Nanobody variants against a Sphingomonadaceae toxin

The target was a toxin from Sphingomonadaceae: MPKIRLTVAARQDLIAIQDHGLEYFGLEAVRVHMQGFERIFALLRTHPAAGEARPDYGDGIRAFSHRPHRVLYHVGEQTILILRILHSAMDAPSALGRRP

The starting nanobody, numbered sequentially rather than by an antibody scheme: QLQLVESGGGLVQAGGSLRLSCTASGFTYIMGWFRQGPGKEREFVASINGLDGSTYYADSVKGRFTISRDNAKNTLYLQMNSLKSEDTAVYYCATSDLALRLIYLDEDNIYWGKGTRVTVSS

Co-folded model of the target and the binder:
């Protein structure tokens, strides 16, 4: 089974999601929401193609929803690379960089 | 910045018990224990989610080890019972600034303690 790896940007996305959740919704909300990400990561290790293919975001990029966020990822040979974890209202191409 | 201080290691006879402690200098979501035996790679032992108390154990220690946490003291415990010679290792306290299981993080994204040595004699 491939391992989950987080890019620096994805790690920072998760920290921001935690901080916002703590500030506005409290520890229980953070716990529940982060457990949701863990379930998605476990699913992606067994079913790497479970997310929707999003070639409009870039070659090989897939997305998996965890409202109000979505997990953007790429399937590698031995890894599931989590690229970003974005609020659904954010523009994914902008968040992924400046290359079209 | 975030610091982890382990204690409680020592020499114990096979079949005996030992309790490890780890105090964190700040709030953490997830804390856990890893161990490194002679000539082996560091391996996961147990972890606890500080938010809901969920625990996870390596198969090799299930039923013998119990992880717990005192959130008021920021202190993690590992109660080790029915110790075997293969439990001989340096035990490392571990944590992250993310509320994710430590198995999902690269070692570079984990905060490590200095370790405490456990030796199990026959």
């Amino acid at each position: 089974m491939p391992k989950i790896r987080l890019t620096v940007a994805a790690r920072q996305d998760l920290i921001a999601i935690q901080d916002h959740g703590l500030e506005y919704f409290g520890l229980e909300a953070v716990r529940v929401h982060m457990q949701g990400f863990e379930r998605i990561f476990a699913l992606l290790r067994t079913h790497p193609a479970a997310g929707e293919a999003r070639p409009d975001y870039g070659d090989g990029i897939r997305a998996f929803s965890h409202r109000p966020h979505r997990v953007l990822y790429h399937v590698g040979e031995q890894t599931i690379l989590i690229l970003r974890i974005l609020h659904s209202a954010m523009d994914a191409p902008s968040a992924l960089g400046r290359r079209p | 910045q975030l610091q982890l201080v382990e204690s409680g290691g020592g020499l114990v006879q096979a079949g005996g018990s030992l309790r490890l402690s780890c105090t964190a200098s700040g709030f953490t979501y997830i804390m856990g224990w890893f161990r490194q035996g002679p000539g082996k790679e560091r391996e996961f032992v147990a972890s606890i989610n500080g938010l809901d108390g969920s625990t996870y154990y390596a198969d090799s220690v299930k039923g013998r080890f119990t992880i717990s946490r005192d959130n008021a003291k920021n202190t993690l415990y590992l109660q080790m019972n029915s110790l075997k010679s293969e439990d001989t290792a340096v035990y490392y306290c571990a944590t992250s600034d993310l509320a994710l299981r430590l198995i999902y993080l690269d070692e570079d994204n984990i905060y490590w303690g200095k370790g405490t040595r456990v030796t199990v004699s026959s």

All structures and effects on binding described here were computed, and none was measured.

1. When introduced into the starting binder, D52->Q had essentially no effect on predicted binding. The aspartate had formed a salt bridge with target R31 and a hydrogen bond to target Q35, whereas glutamine kept only the packing against R31. Binder F27 and Y29 meanwhile settled against target L27, which may have offset the loss. The starting design remained the reference.

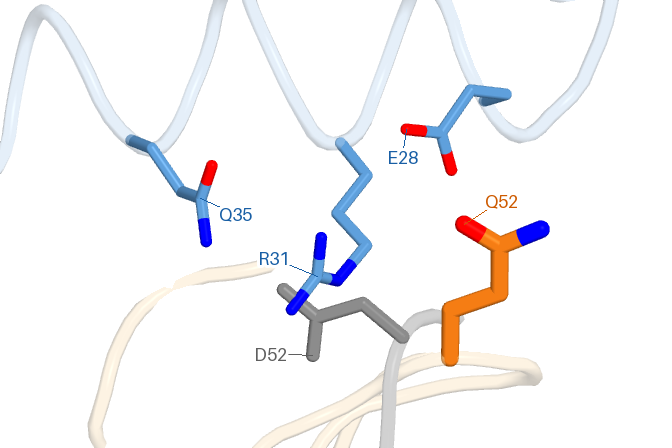
D52->Q beside target E28, R31 and Q35, with the old side chain in gray, the new one in orange and target residues in blue. Here and below, any dashes link polar atoms that lie close in one sampled model; the description keeps to bonds found in a majority of the models.

2. When D97->H and A99->H were introduced together into the reference, predicted binding declined sharply. Binder D97 had paired with target R11 and lain against I15, binder A99 had touched target M34, and both had made backbone hydrogen bonds to target Q18. The variant could not be placed reliably on the target. Lost charge or added bulk might have been responsible, and neither change was kept.

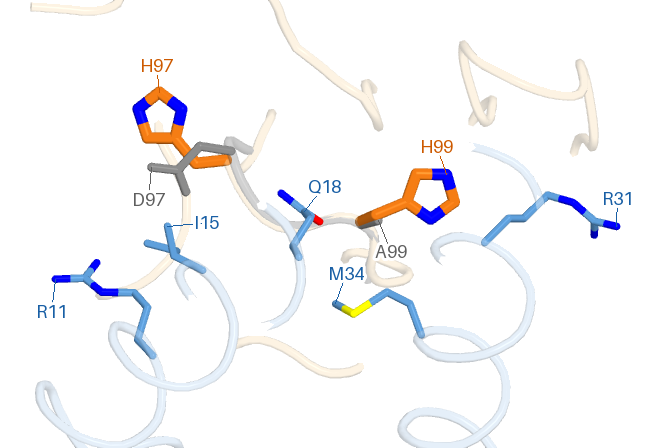
D97->H and A99->H among target R11, I15, Q18, R31 and M34.

3. With L100->W in place, the binder was predicted to hold the target far more loosely. The leucine had nestled against M34, E38 and F41, along one face of a target helix. Tryptophan gave no trustworthy complex, plausibly because its broad ring was too large for that space. Leucine stayed.

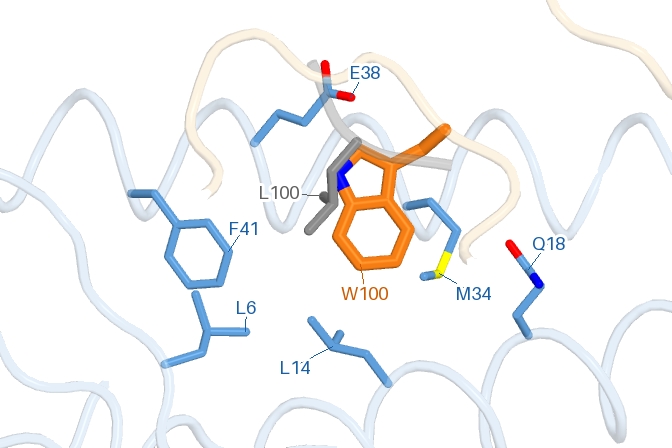
L100->W with target L6, L14, Q18, M34, E38 and F41.

4. In terms of predicted binding, Y29->H was a setback relative to the reference. This tyrosine, in the nanobody's first binding loop, had rested on target Q18 and L22. Histidine is smaller and more polar and probably covered that patch less well, although its complex was too uncertain to inspect. The change was dropped.

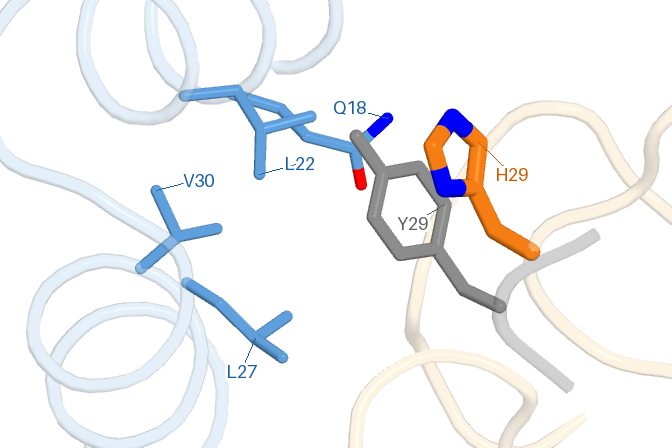
Y29->H near target Q18, L22, L27 and V30.

5. Introducing A99->T impaired predicted binding. Alanine had set its methyl group against target M34 while making a backbone hydrogen bond to target Q18. No dependable arrangement emerged with threonine, whose hydroxyl and branching close to the backbone may have suited this spot poorly. The reference was unchanged.

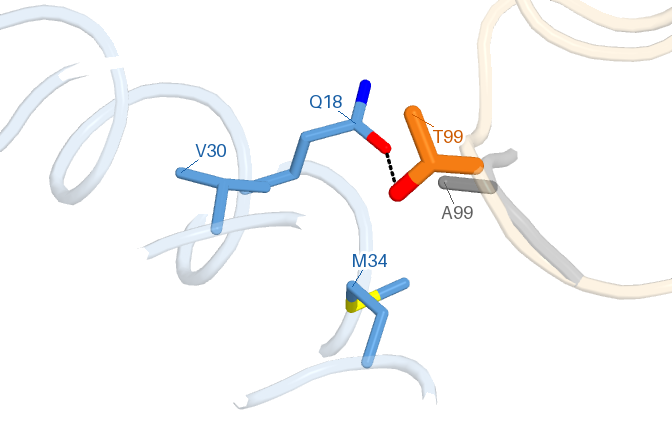
A99->T near target Q18, V30 and M34.

6. When A99->L and Y104->N went into the reference, computed binding fell steeply. Binder A99 had lain by target Q18 and M34, and the ring of binder Y104 had spanned target I4, E38 and F41. A short amide could hardly cover the same surface, but with paired changes and no reliable model, the loss could not be assigned to either. The pair was set aside.

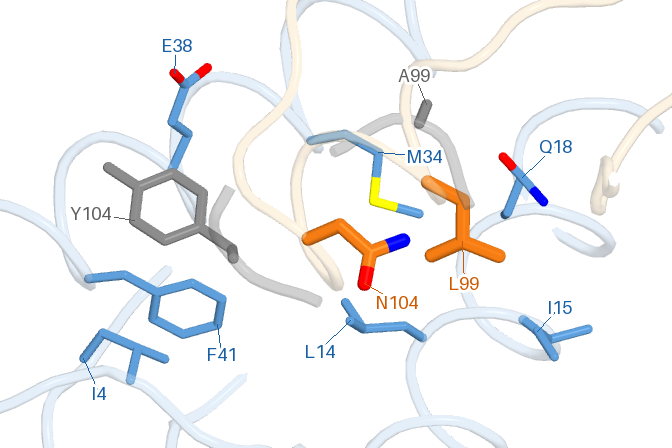
A99->L and Y104->N with target residues including I4, Q18, M34, E38 and F41.

7. Once it carried Y104->N and L105->I, the binder was expected to bind much more weakly. Binder L105 had only grazed target L6, in contrast to the broad packing of Y104, and again the binding mode was unresolved. Since this step and the previous one shared Y104->N, loss of the aromatic ring was the likeliest cause, though it was never tested alone. Neither change was retained.

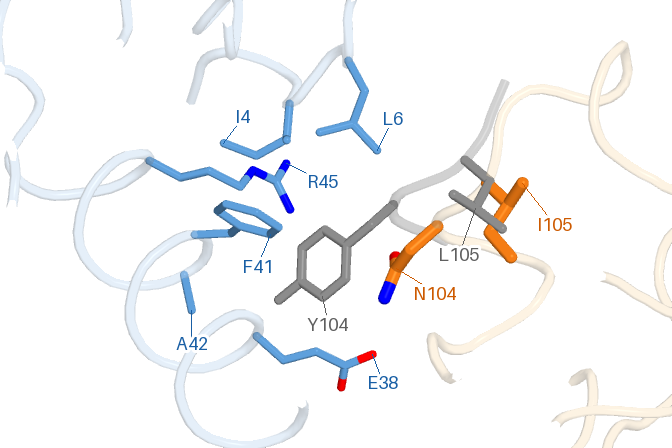
Y104->N and L105->I with target I4, L6, E38, F41, A42 and R45.

8. For predicted binding, N109->D was a large improvement over the reference. Asparagine had simply leaned on target R11. Aspartate, nearly the same shape but negatively charged, kept that contact and added a salt bridge, while binder L98 lost its packing against R11. Giving the arginine a well-placed carboxylate probably explained the gain, and this variant became the reference.

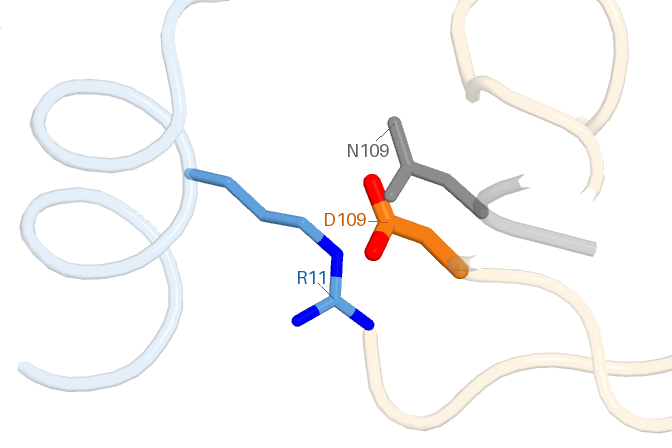
N109->D beside target R11.

9. Introduced together into this binder, L98->H and D109->Y severely impaired modelled binding. The first put a polar ring where leucine had met the hydrophobic target residues L14 and I15, and the second removed the charge that had paired with target R11. Either could have done the damage, and there was no credible complex to distinguish them. Both were discarded.

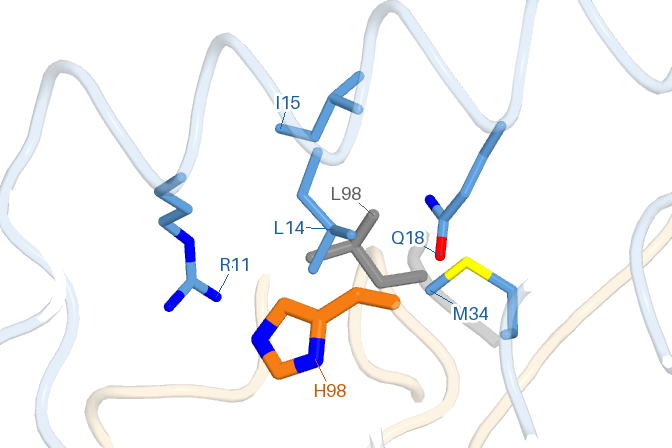
L98->H among target R11, L14, I15, Q18 and M34.

10. When A99->L and I110->L were introduced into the reference, predicted binding improved. Binder L99 preserved the backbone hydrogen bond to target Q18 and packed against target R31 instead of M34, while binder Y29 exchanged target Q18 for L27. Binder position 110 made no consistent contact before or after. Leucine against the aliphatic stem of the arginine was thus the more visible explanation, although an indirect effect of L110 remained possible. Both changes were carried forward.

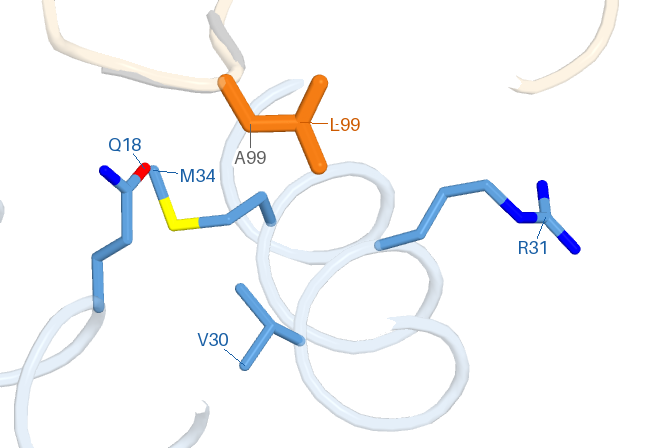
A99->L with target Q18, V30, R31 and M34.

11. With D52->A, the binder was predicted to bind more loosely. Alanine still touched target R31 but could form neither the salt bridge to it nor the hydrogen bond to target Q35, and binder L99 slipped from R31 to M34. Glutamine had lost the same bonds without penalty in the starting design, so side-chain size or the shift of L99 may have mattered more than charge. D52 was kept.

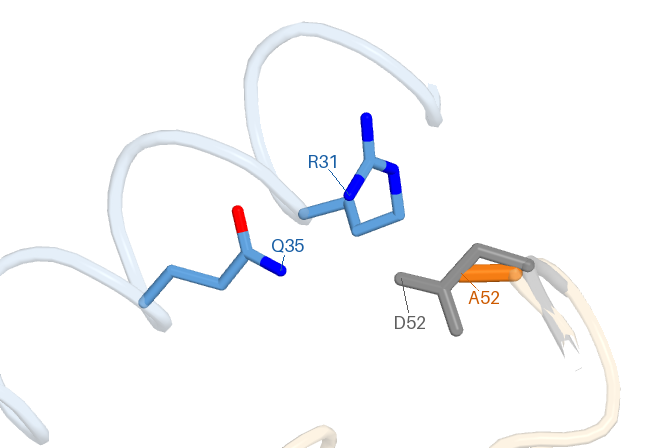
D52->A beside target R31 and Q35.

12. In computed binding, D109->E was a long way behind the reference. Glutamate still lay against target R11 and made a backbone hydrogen bond to it, but the salt bridge disappeared. Binder Y29 also left target L27, while binder D106 gained packing on target R5. With the charge unchanged, the extra methylene presumably carried the carboxylate out of position. The reference stood.

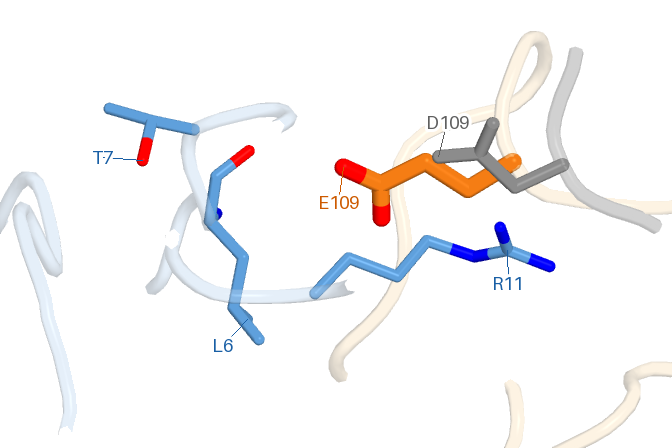
D109->E near target L6, T7 and R11.

13. Placed in this binder, Y29->N greatly weakened predicted binding. Tyrosine had reached target L27, whereas asparagine found no lasting partner. The third binding loop was affected too, as binder L99 moved its packing from target R31 to Q18 and binder L100 lost target F41. Together with the histidine result, this suggested a need for a large, mostly hydrophobic side chain here, and tyrosine stayed.

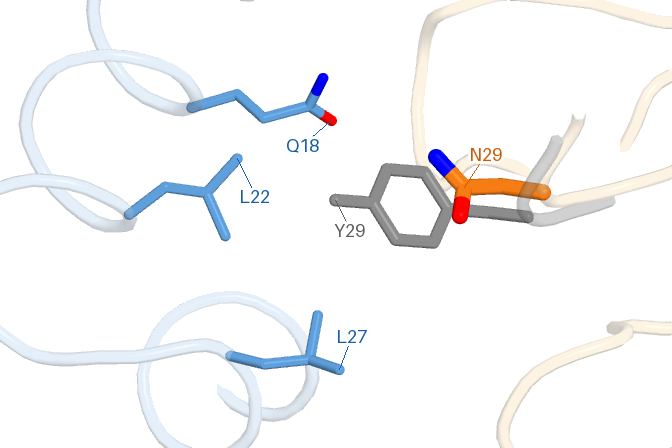
Y29->N near target Q18, L22 and L27.

14. When D109->G was made in the reference, predicted binding improved. Glycine itself scarcely reached target R11, but binder D108 took over the salt bridge and binder L105 closed in on the same arginine, although binder L100 lost contact with target F41. The backbone freedom of glycine may have let its neighbors engage R11 more favorably than D109 had. This variant became the reference.

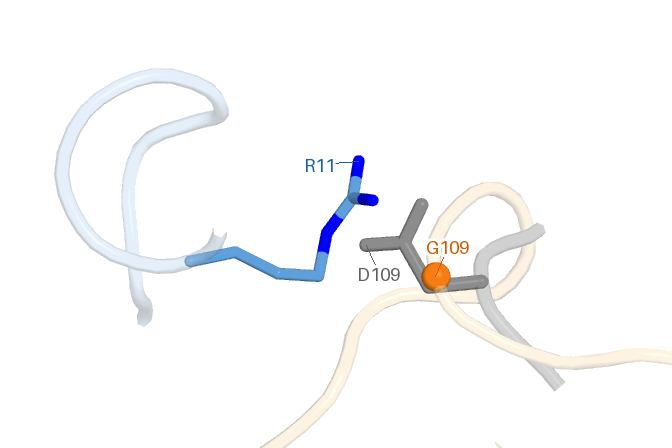
D109->G beside target R11.

15. Once L98->Q and G109->Q were in place, the binder was expected to bind far less tightly. Binder L98 had been seated against target L14, I15 and Q18, while G109 had hardly any direct contact. An amide on that largely nonpolar patch and a less flexible loop were both plausible costs, but the complex was too poorly defined to tell. Neither change was kept.

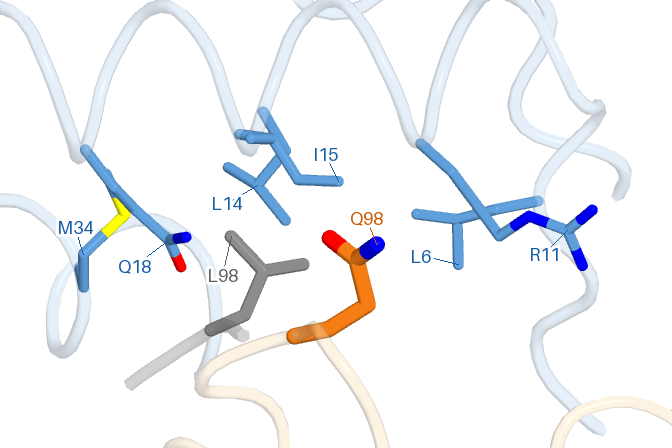
L98->Q among target L6, R11, L14, I15, Q18 and M34.

16. In terms of predicted binding, L98->F was a major loss relative to the reference. Phenylalanine still met target L14 and I15, but touched R11 in place of Q18. Binder L105 came away from R11, and binder L99 shifted from target R31 to M34. Hydrophobicity alone was apparently insufficient, as the larger ring seemed to disturb the packing around it. Leucine was retained.

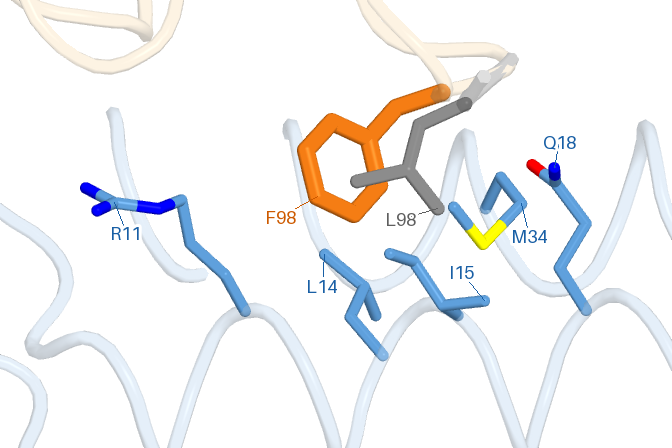
L98->F among target R11, L14, I15, Q18 and M34.

17. Introducing D106->Y impaired computed binding. Aspartate had formed a salt bridge with R5, on a strand of the target. Tyrosine hydrogen-bonded to that arginine and lay against it, and binder L100 regained target F41, yet these contacts apparently did not repay the lost charge pairing. D106 stayed.

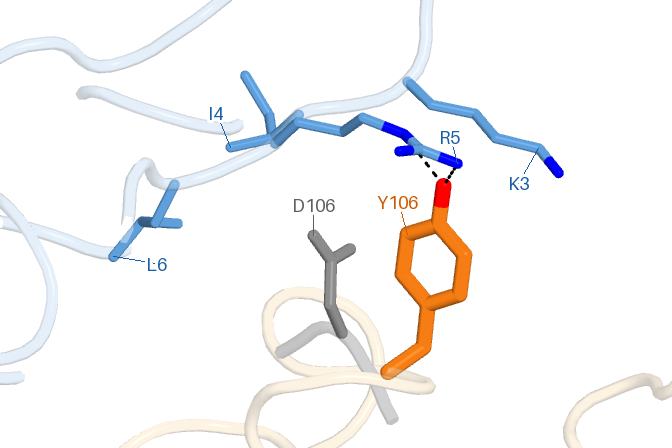
D106->Y alongside target K3, I4, R5 and L6.

18. When L99->S entered the reference, predicted binding dropped sharply. Serine kept the backbone hydrogen bond to target Q18 but lost the packing against R31. Binder Y29, L98 and L105 also let go of target L27, Q18 and R11, respectively. Gains elsewhere, including a salt bridge from binder D97 to R11, did not compensate, suggesting that the nonpolar bulk of L99 helped seat the loop. The change was dropped.

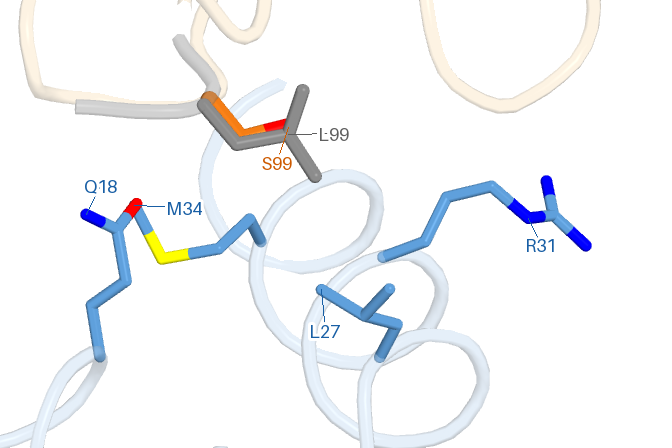
L99->S with target Q18, L27, R31 and M34.

19. Carrying D108->S, the binder was predicted to hold the target much more loosely. The salt bridge to target R11 vanished, serine only brushed the arginine, and no other contact changed. This pointed fairly directly to the value of that charge pair, and D108 was retained.

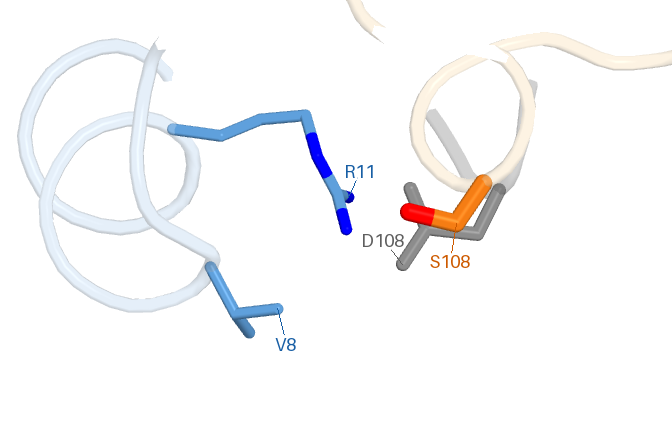
D108->S near target V8 and R11.

The best design was the variant from step 14, which differed from the start by A99->L, N109->G and I110->L. It was predicted to bind far better than the start, with a confidently modelled interface.

Its sequence: QLQLVESGGGLVQAGGSLRLSCTASGFTYIMGWFRQGPGKEREFVASINGLDGSTYYADSVKGRFTISRDNAKNTLYLQMNSLKSEDTAVYYCATSDLLLRLIYLDEDGLYWGKGTRVTVSS

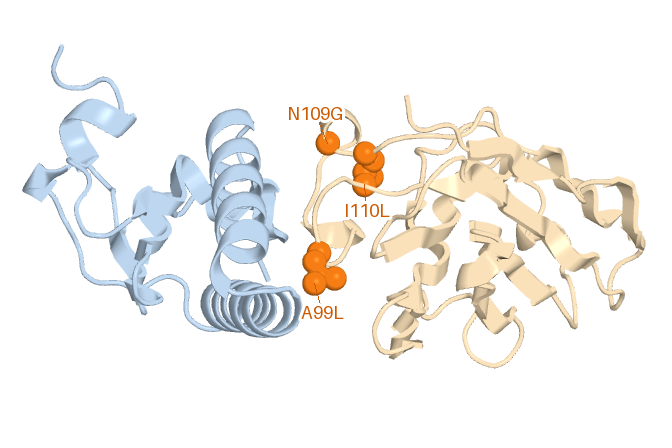
The whole final complex, with the target in pale blue, the binder in pale orange and the side chains that differ from the start as orange spheres.

Overall, the predictions favored a third binding loop with a closely fitted hydrophobic core: L98 against target L14, I15 and Q18, L99 against target R31, L100 against target M34 and E38, and Y104 across target I4, E38 and F41. Backbone hydrogen bonds tied binder D97 and L99 to target Q18, and binder R101 to target E38. Outside that loop, binder Y29 and L51 covered target L27, and aspartate was preferred to alanine at binder position 52, despite making no steady contact in the final model.

Beside this core, the predictions favored aspartates facing the target's arginines, with binder D106 on R5 and D108 on R11, the latter accompanied by L105 packing and a glycine at 109. They disfavored large aromatic rings at binder positions 98 and 100, smaller polar residues at 29 and probably 104, serine or threonine at 99, and neutral replacements for D106 or D108. Placement appeared to matter as much as charge, since glutamate could not stand in for aspartate at 109.